Reshaping a nanobody against a GntR family regulator

The surface covered by this nanobody belongs to a GntR family transcriptional regulator from Dietzia psychralcaliphila. It combines helical stretches rich in charged side chains with neighboring loops that offer small and nonpolar residues. All structures and effects described here were computed: a structure prediction, not an assay, decided each outcome.

Target sequence: MSLAVDPASAEPPFRQLKGQIVEGVKRGALTPGTRLPAVRKLAEEVGVSTATAAKVYRELEESGVLEGRGRSGTFVSAADLPGSVLARAAEEFAERAAGSGFGAEEAVAAVRNAFGNLG

Starting nanobody: QVQLVESGGGSVQPGGSLRLSCVVSGYTDSLHLFGWFRQVPGKGLEWVSGIITLFDSTYYADSVKGRFTISQDNAKNTVYLQMNSLKPEDTAMYYCAAAKNILNPRGNYDYWGKGTQVTVSS

Structure prediction before any mutation:
Amino acid sequence: MSLAVDPASAEPPFRQLKGQIVEGVKRGALTPGTRLPAVRKLAEEVGVSTATAAKVYRELEESGVLEGRGRSGTFVSAADLPGSVLARAAEEFAERAAGSGFGAEEAVAAVRNAFGNLG
Amino acid sequence: QVQLVESGGGSVQPGGSLRLSCVVSGYTDSLHLFGWFRQVPGKGLEWVSGIITLFDSTYYADSVKGRFTISQDNAKNTVYLQMNSLKPEDTAMYYCAAAKNILNPRGNYDYWGKGTQVTVSS
Repeated sequence: MSLAVDPASAEPPFRQLKGQIVEGVKRGALTPGTRLPAVRKLAEEVGVSTATAAKVYRELEESGVLEGRGRSGTFVSAADLPGSVLARAAEEFAERAAGSGFGAEEAVAAVRNAFGNLG
Repeated sequence: QVQLVESGGGSVQPGGSLRLSCVVSGYTDSLHLFGWFRQVPGKGLEWVSGIITLFDSTYYADSVKGRFTISQDNAKNTVYLQMNSLKPEDTAMYYCAAAKNILNPRGNYDYWGKGTQVTVSS
């Protein structure tokens, strides 16, 4: 995890940190189910207050991007976040499959076969 | 206290264009999904378009695809709906809506504006 805050930036620290987490999720660098550092550890590593780190996690949990699991910690939400790498790939495939006359059941079967161990 | 104020509605002839604006005020950093809905009197709300601002991802109802474009200007806390090739069927009250949660771009919005009227008639 290479999160950092630039104190010389015009962007407030919480927006910088939030943006970096979101970008990691968008690009697929933070995959579904990835466990993030605890609030106190994140604050220490990045050099912000625990209140700032907690605010970032709280807002991203409200958005659905992150998921709190109590004592287990904070995690990137499951696959199928709208706008994520996986969701965009699925949208593109569904559009192409529908354009060729296939339905959802046929498209799901094709994806499962693609992931299957054929070898 | 979040407020959404729509503007840009009006009357145009079929084939015309309008751009709706939705100015968002209050604490906006936690609002990550914005949408446009429309309603003809006596009918239910129809979802028209949505944008997930965290990912800059846009969504459209089939009835408006290719004609309408949703966009945002973060610096102005404003969301736009560019409406081209307008048809009489597009006549409705248009509402801007916002949500903190992004998981249902077509459905569950928490904050609503009061609407702006769009009328398309010859």

Residues are numbered sequentially along each chain, not by an antibody scheme. At the start, the binder's CDR1 faced target residues F14, R15, K18, K55 and E59. CDR2 reached V22, K26 and P82, while CDR3 ran along E62 to G64 and also touched P82. Each mutant was built on and compared with the parent sequence, meaning the best design up to that point.

Introducing L103M into the binder kept its predicted affinity about the same. This CDR3 leucine had rested against target G64, whereas methionine reached L81 and P82. One nonpolar contact was apparently traded for another of similar value, and the replacement was not kept.

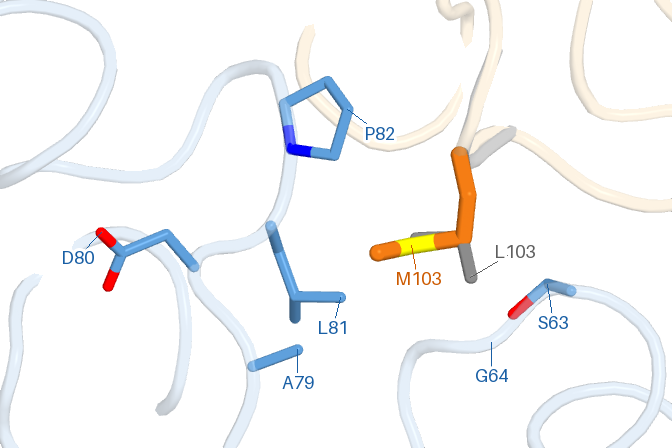
L103M near target G64, L81 and P82, with the old side chain gray, the new one orange and target residues blue. Each close-up shows one of several predicted models, with close polar atoms joined by dashes; the text follows the consensus of the predictions, so the two can differ.

Modeled next was F55V in CDR2, and it appeared to enhance binding greatly. Phenylalanine had spread over target V22, V25, K26, P82 and G83, with a backbone hydrogen bond to K26. The smaller valine sat against V22 and E23, and contacts shifted elsewhere. Binder D29 moved its salt bridge from target R15 to K55, despite coming near the like-charged E59, and binder S30 gained a hydrogen bond to E62. Removing the ring may have let the whole nanobody settle more favorably. This mutant became the parent sequence.

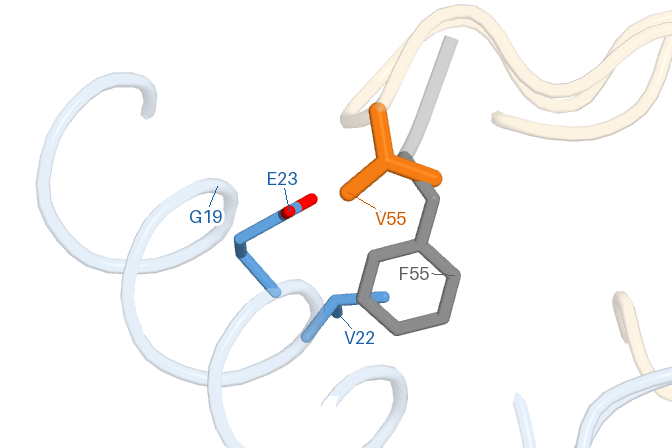
F55V beside target G19, V22 and E23, with the old binder laid onto the new pose.

The binder bearing D29E + L54N + I102T fell far below the parent sequence in the prediction. It could not be placed reliably on the target, so its new contacts were unknown. In the parent, D29 paired with target K55, L54 lay along R15, K18 and G19, and I102 nestled against S63, V65 and L81. Making two nonpolar side chains polar was a plausible cost, though no single replacement could be blamed.

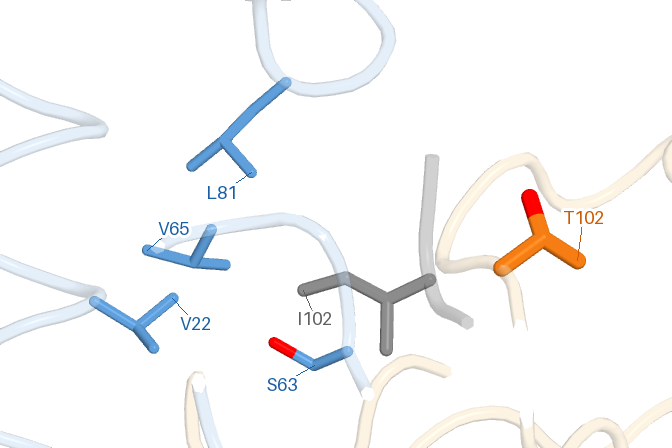
I102T laid onto the parent's pose, with target V22, S63, V65 and L81.

Introducing I102M alone sharply lowered the predicted affinity. Methionine kept the backbone hydrogen bond to target S63, still touched V65 and L81, and even added V22. The contacts therefore did not explain the loss. Perhaps the branched, less flexible isoleucine held CDR3 in a better shape.

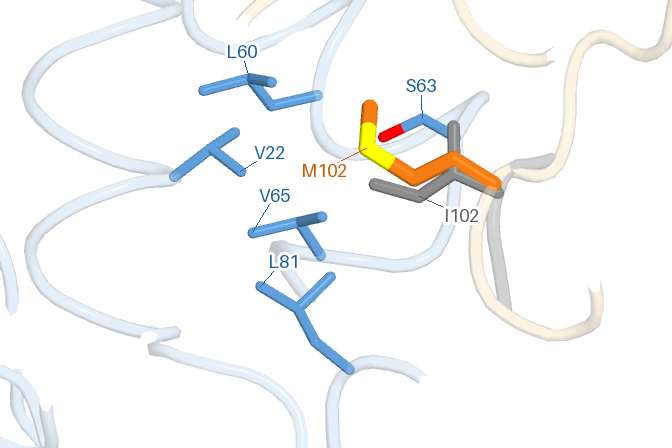
I102M among target V22, L60, S63, V65 and L81.

With S30Y + T53Q + K100R, modeled binding was severely impaired. In CDR1, serine's hydrogen bond to target E62 gave way to tyrosine lying against E59. In CDR2, T53 had made a backbone hydrogen bond to target R15, which glutamine only grazed. Binder position 100 stayed marginal with either side chain. The lost hydrogen bonds offered a likely, though untested, explanation.

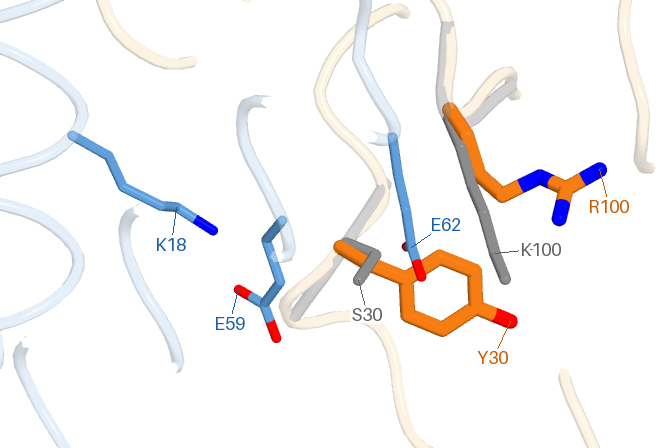
S30Y and K100R with target K18, E59 and E62.

The binder bearing N104Q was predicted to perform like the parent sequence. This CDR3 asparagine had only brushed target P82, and glutamine made no lasting contact. Little seemed to be at stake there, and asparagine was retained.

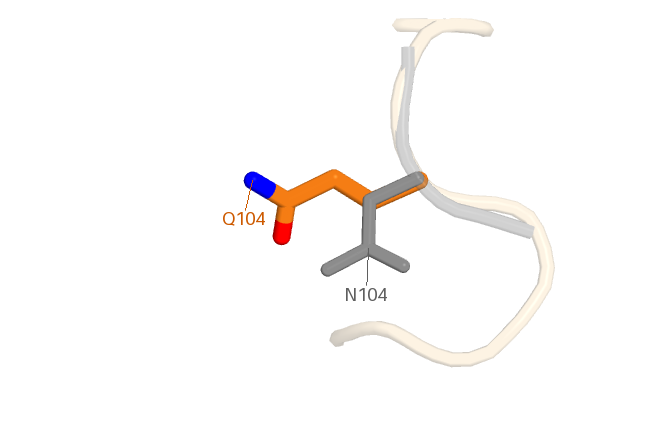
N104Q, with no target residue close enough to be drawn.

Introducing Y27T + D29Y + L54V caused a large drop in predicted affinity, and no dependable complex emerged. Binder Y27 had hydrogen bonded to target K55 and E59, and D29 had supplied a negative partner for K55. The mutant removed that hydroxyl's reach and that charge while shortening L54, so the causes could not be separated.

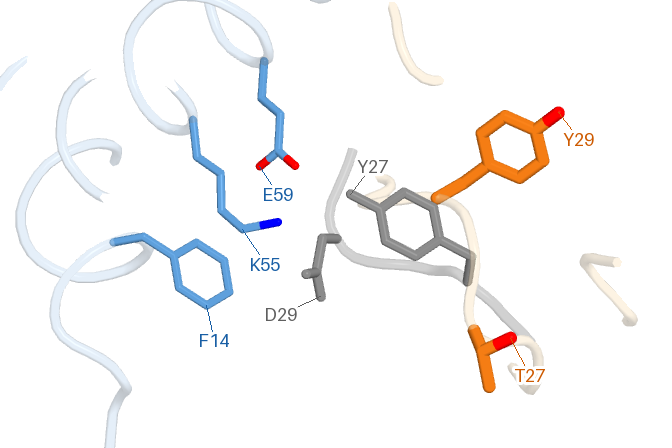
D29Y and Y27T laid onto the parent's pose, with target F14, K55 and E59.

The CDR2 combination I52F + L54Q + Y59M appeared in the model to weaken binding greatly, leaving the docking uncertain. Binder I52 and Y59 had both leaned on target P82. Enlarging one and removing the other's ring may have spoiled that fit, but the polar replacement of L54 could equally have contributed.

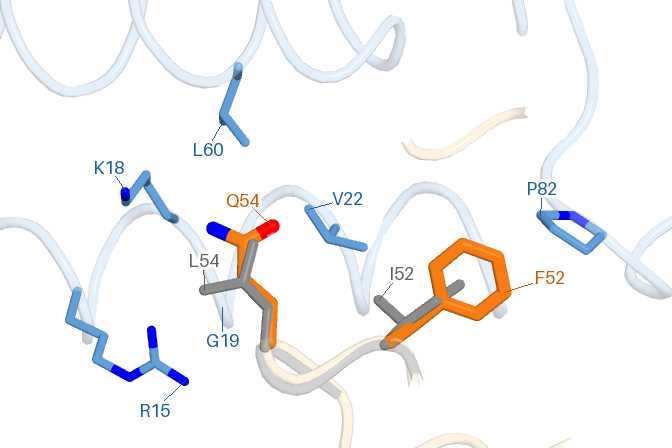
L54Q and I52F laid onto the parent's pose, with target R15, K18, G19, V22, L60 and P82.

The binder bearing only L54R did far worse than the parent sequence in the prediction, with no trustworthy pose. Leucine had fitted beside target G19, between R15 and K18, whose long stems offer nonpolar surface despite their charged tips. Arginine probably brought both excess length and repulsion. Together with the earlier combinations, this suggested a need for leucine's size and nonpolar character.

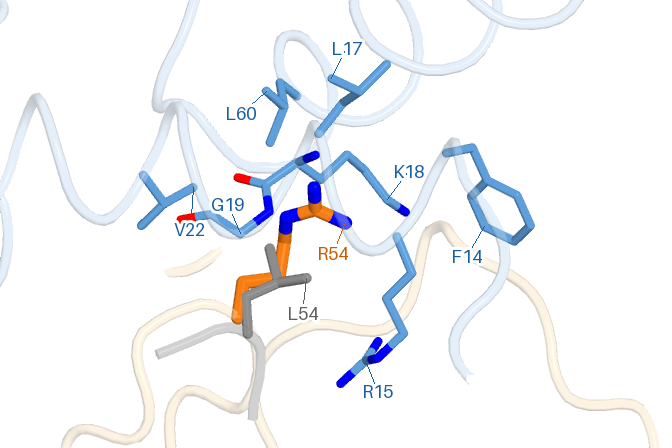
L54R laid onto the parent's pose, with target residues including R15, K18, G19 and V22.

Introducing Y59D cut the predicted affinity steeply and left the binder's placement unresolved. This tyrosine had packed against target P82 and hydrogen bonded to its backbone. Aromatic rings pair well with proline, and a short, charged aspartate was unlikely to provide comparable cover.

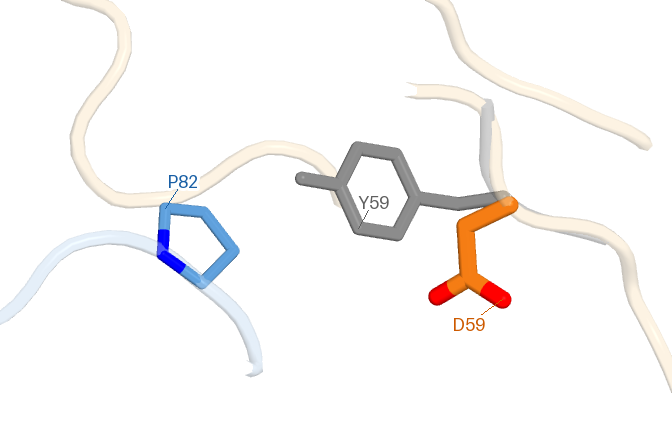
Y59D laid onto the parent's pose, next to target P82.

Modeling H32Y + S57M + I102M indicated much poorer binding. Tyrosine preserved the histidine's hydrogen bond to target K18 and added contact with R15. Methionine at binder position 57 exchanged a hydrogen bond to K26 for packing against K26 and L81, while binder S30 and T53 lost their hydrogen bonds. Because I102M had been costly alone, the other two replacements could not be judged.

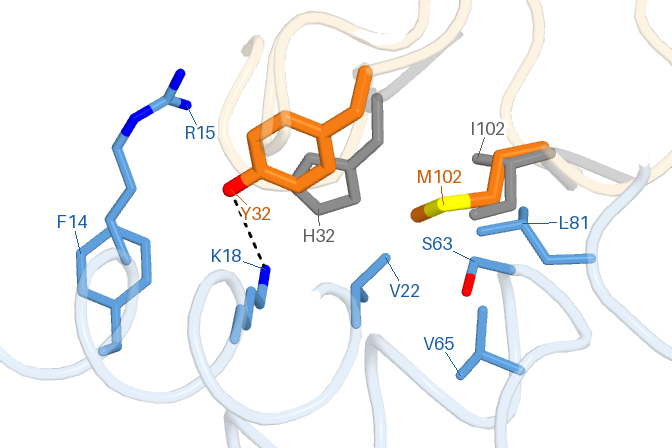
I102M and H32Y with target residues including R15, K18, V22, S63 and V65.

The binder bearing Y27H + V55A + N104T was predicted to trail the parent sequence by a wide margin, and its pose was unreliable. Alanine may have been too small to maintain valine's contact with target V22 and E23. However, Y27's hydrogen bonding group and the peripheral N104 had changed too, so this remained a guess.

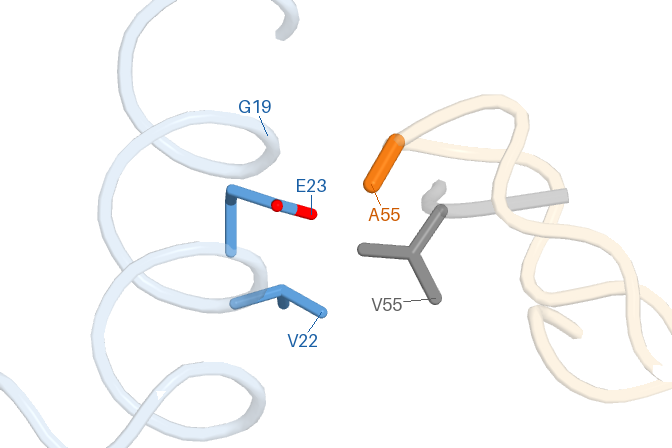
V55A near target G19, V22 and E23.

Introducing L33A + V55F + L103R reduced the predicted affinity markedly. Binder position 33 had no stable target contact before or after. Arginine at 103 swapped nonpolar packing for hydrogen bonds to target S77 and the G64 backbone. The restored phenylalanine again reached P82 and G83, binder D29 switched back from target K55 to R15, and Y27 lost its hydrogen bonds. This partial return to the starting arrangement supported the idea that bulk at binder position 55 steered the pose.

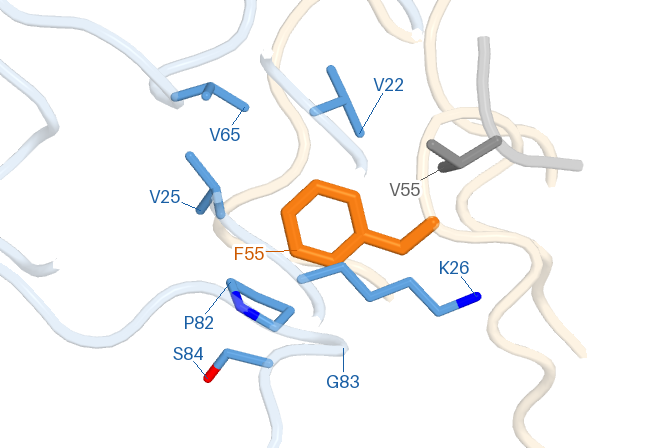
V55F with target residues including V22, K26, P82 and G83.

For Y27S + Y59F + L103M, the model indicated enhanced binding. Serine gave up the tyrosine's hydrogen bonds to target K55 and E59. Phenylalanine lost the bond to the P82 backbone but kept a ring against that proline, suggesting that the ring was what aspartate had lacked. Methionine extended leucine's contact with G64 and L81 to V65 and A79. That broader packing may have helped, but L103M had been neutral in the starting design, and no replacement could take sole credit. All three entered the parent sequence.

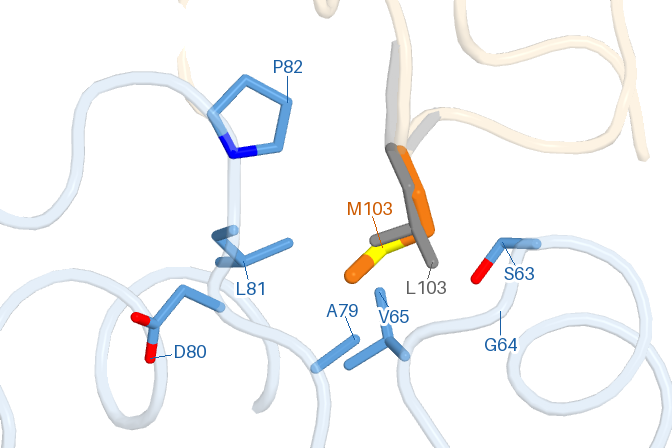
L103M among target residues including G64, V65, A79 and L81.

The binder bearing I52V + N101E + P105V was computed to fall well short of the new parent sequence, with no credible docking. Binder I52 and P105 had flanked target P82, and N101 had touched S63. Possible costs included looser packing, a more flexible CDR3 and a negative charge near target E62.

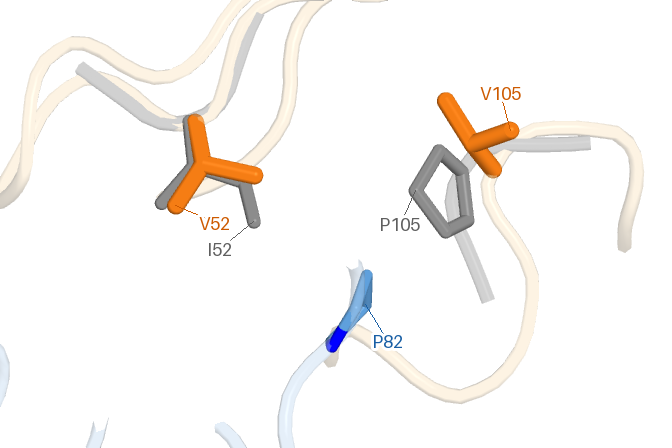
P105V and I52V laid onto the parent's pose, beside target P82.

Introducing H32L + K100Y + N101H strongly lowered the predicted affinity, again without a well-defined complex. Leucine could not reproduce the hydrogen bond from binder H32 to target K18, and the two new rings in CDR3 may have crowded E62 and S63. Their separate effects were unknown, and the parent sequence stood.

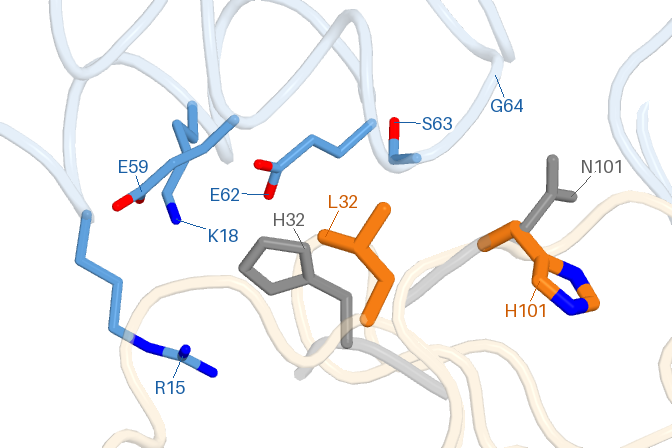
N101H and H32L laid onto the parent's pose, with target residues including K18, E62 and S63.

The best design overall carried Y27S + F55V + Y59F + L103M. It was predicted to bind far better than the starting nanobody, with a confidently modeled interface.

Final nanobody: QVQLVESGGGSVQPGGSLRLSCVVSGSTDSLHLFGWFRQVPGKGLEWVSGIITLVDSTFYADSVKGRFTISQDNAKNTVYLQMNSLKPEDTAMYYCAAAKNIMNPRGNYDYWGKGTQVTVSS

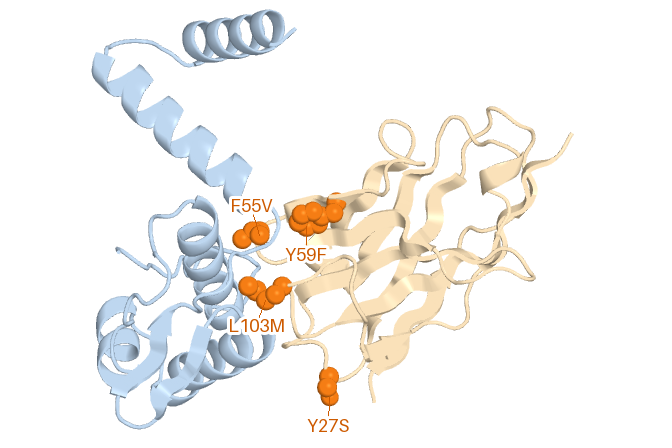
The final complex, with the target pale blue, the binder pale orange and side chains that differ from the start as orange spheres.

Against this target, the predictions favored well-fitted nonpolar side chains over sheer contact area. Single replacements gave the clearest guidance: valine rather than phenylalanine at binder position 55 against target V22, leucine at 54 between R15 and K18, and isoleucine at 102 against S63, V65 and L81. Binder position 59 appeared to need an aromatic ring on target P82, supported by binder I52 and P105, while 103 accepted leucine or methionine.

Around this core, the favored design kept binder D29 paired with target K55, and hydrogen bonds from S30 to target E62, H32 to K18, S57 to K26, and the T53 backbone and framework N74 to R15. None of these was tested alone, and the hydroxyl groups of binder Y27 and Y59 seemed dispensable. The predictions argued against arginine at binder position 54, bulk at 55, aspartate at 59 and methionine at 102.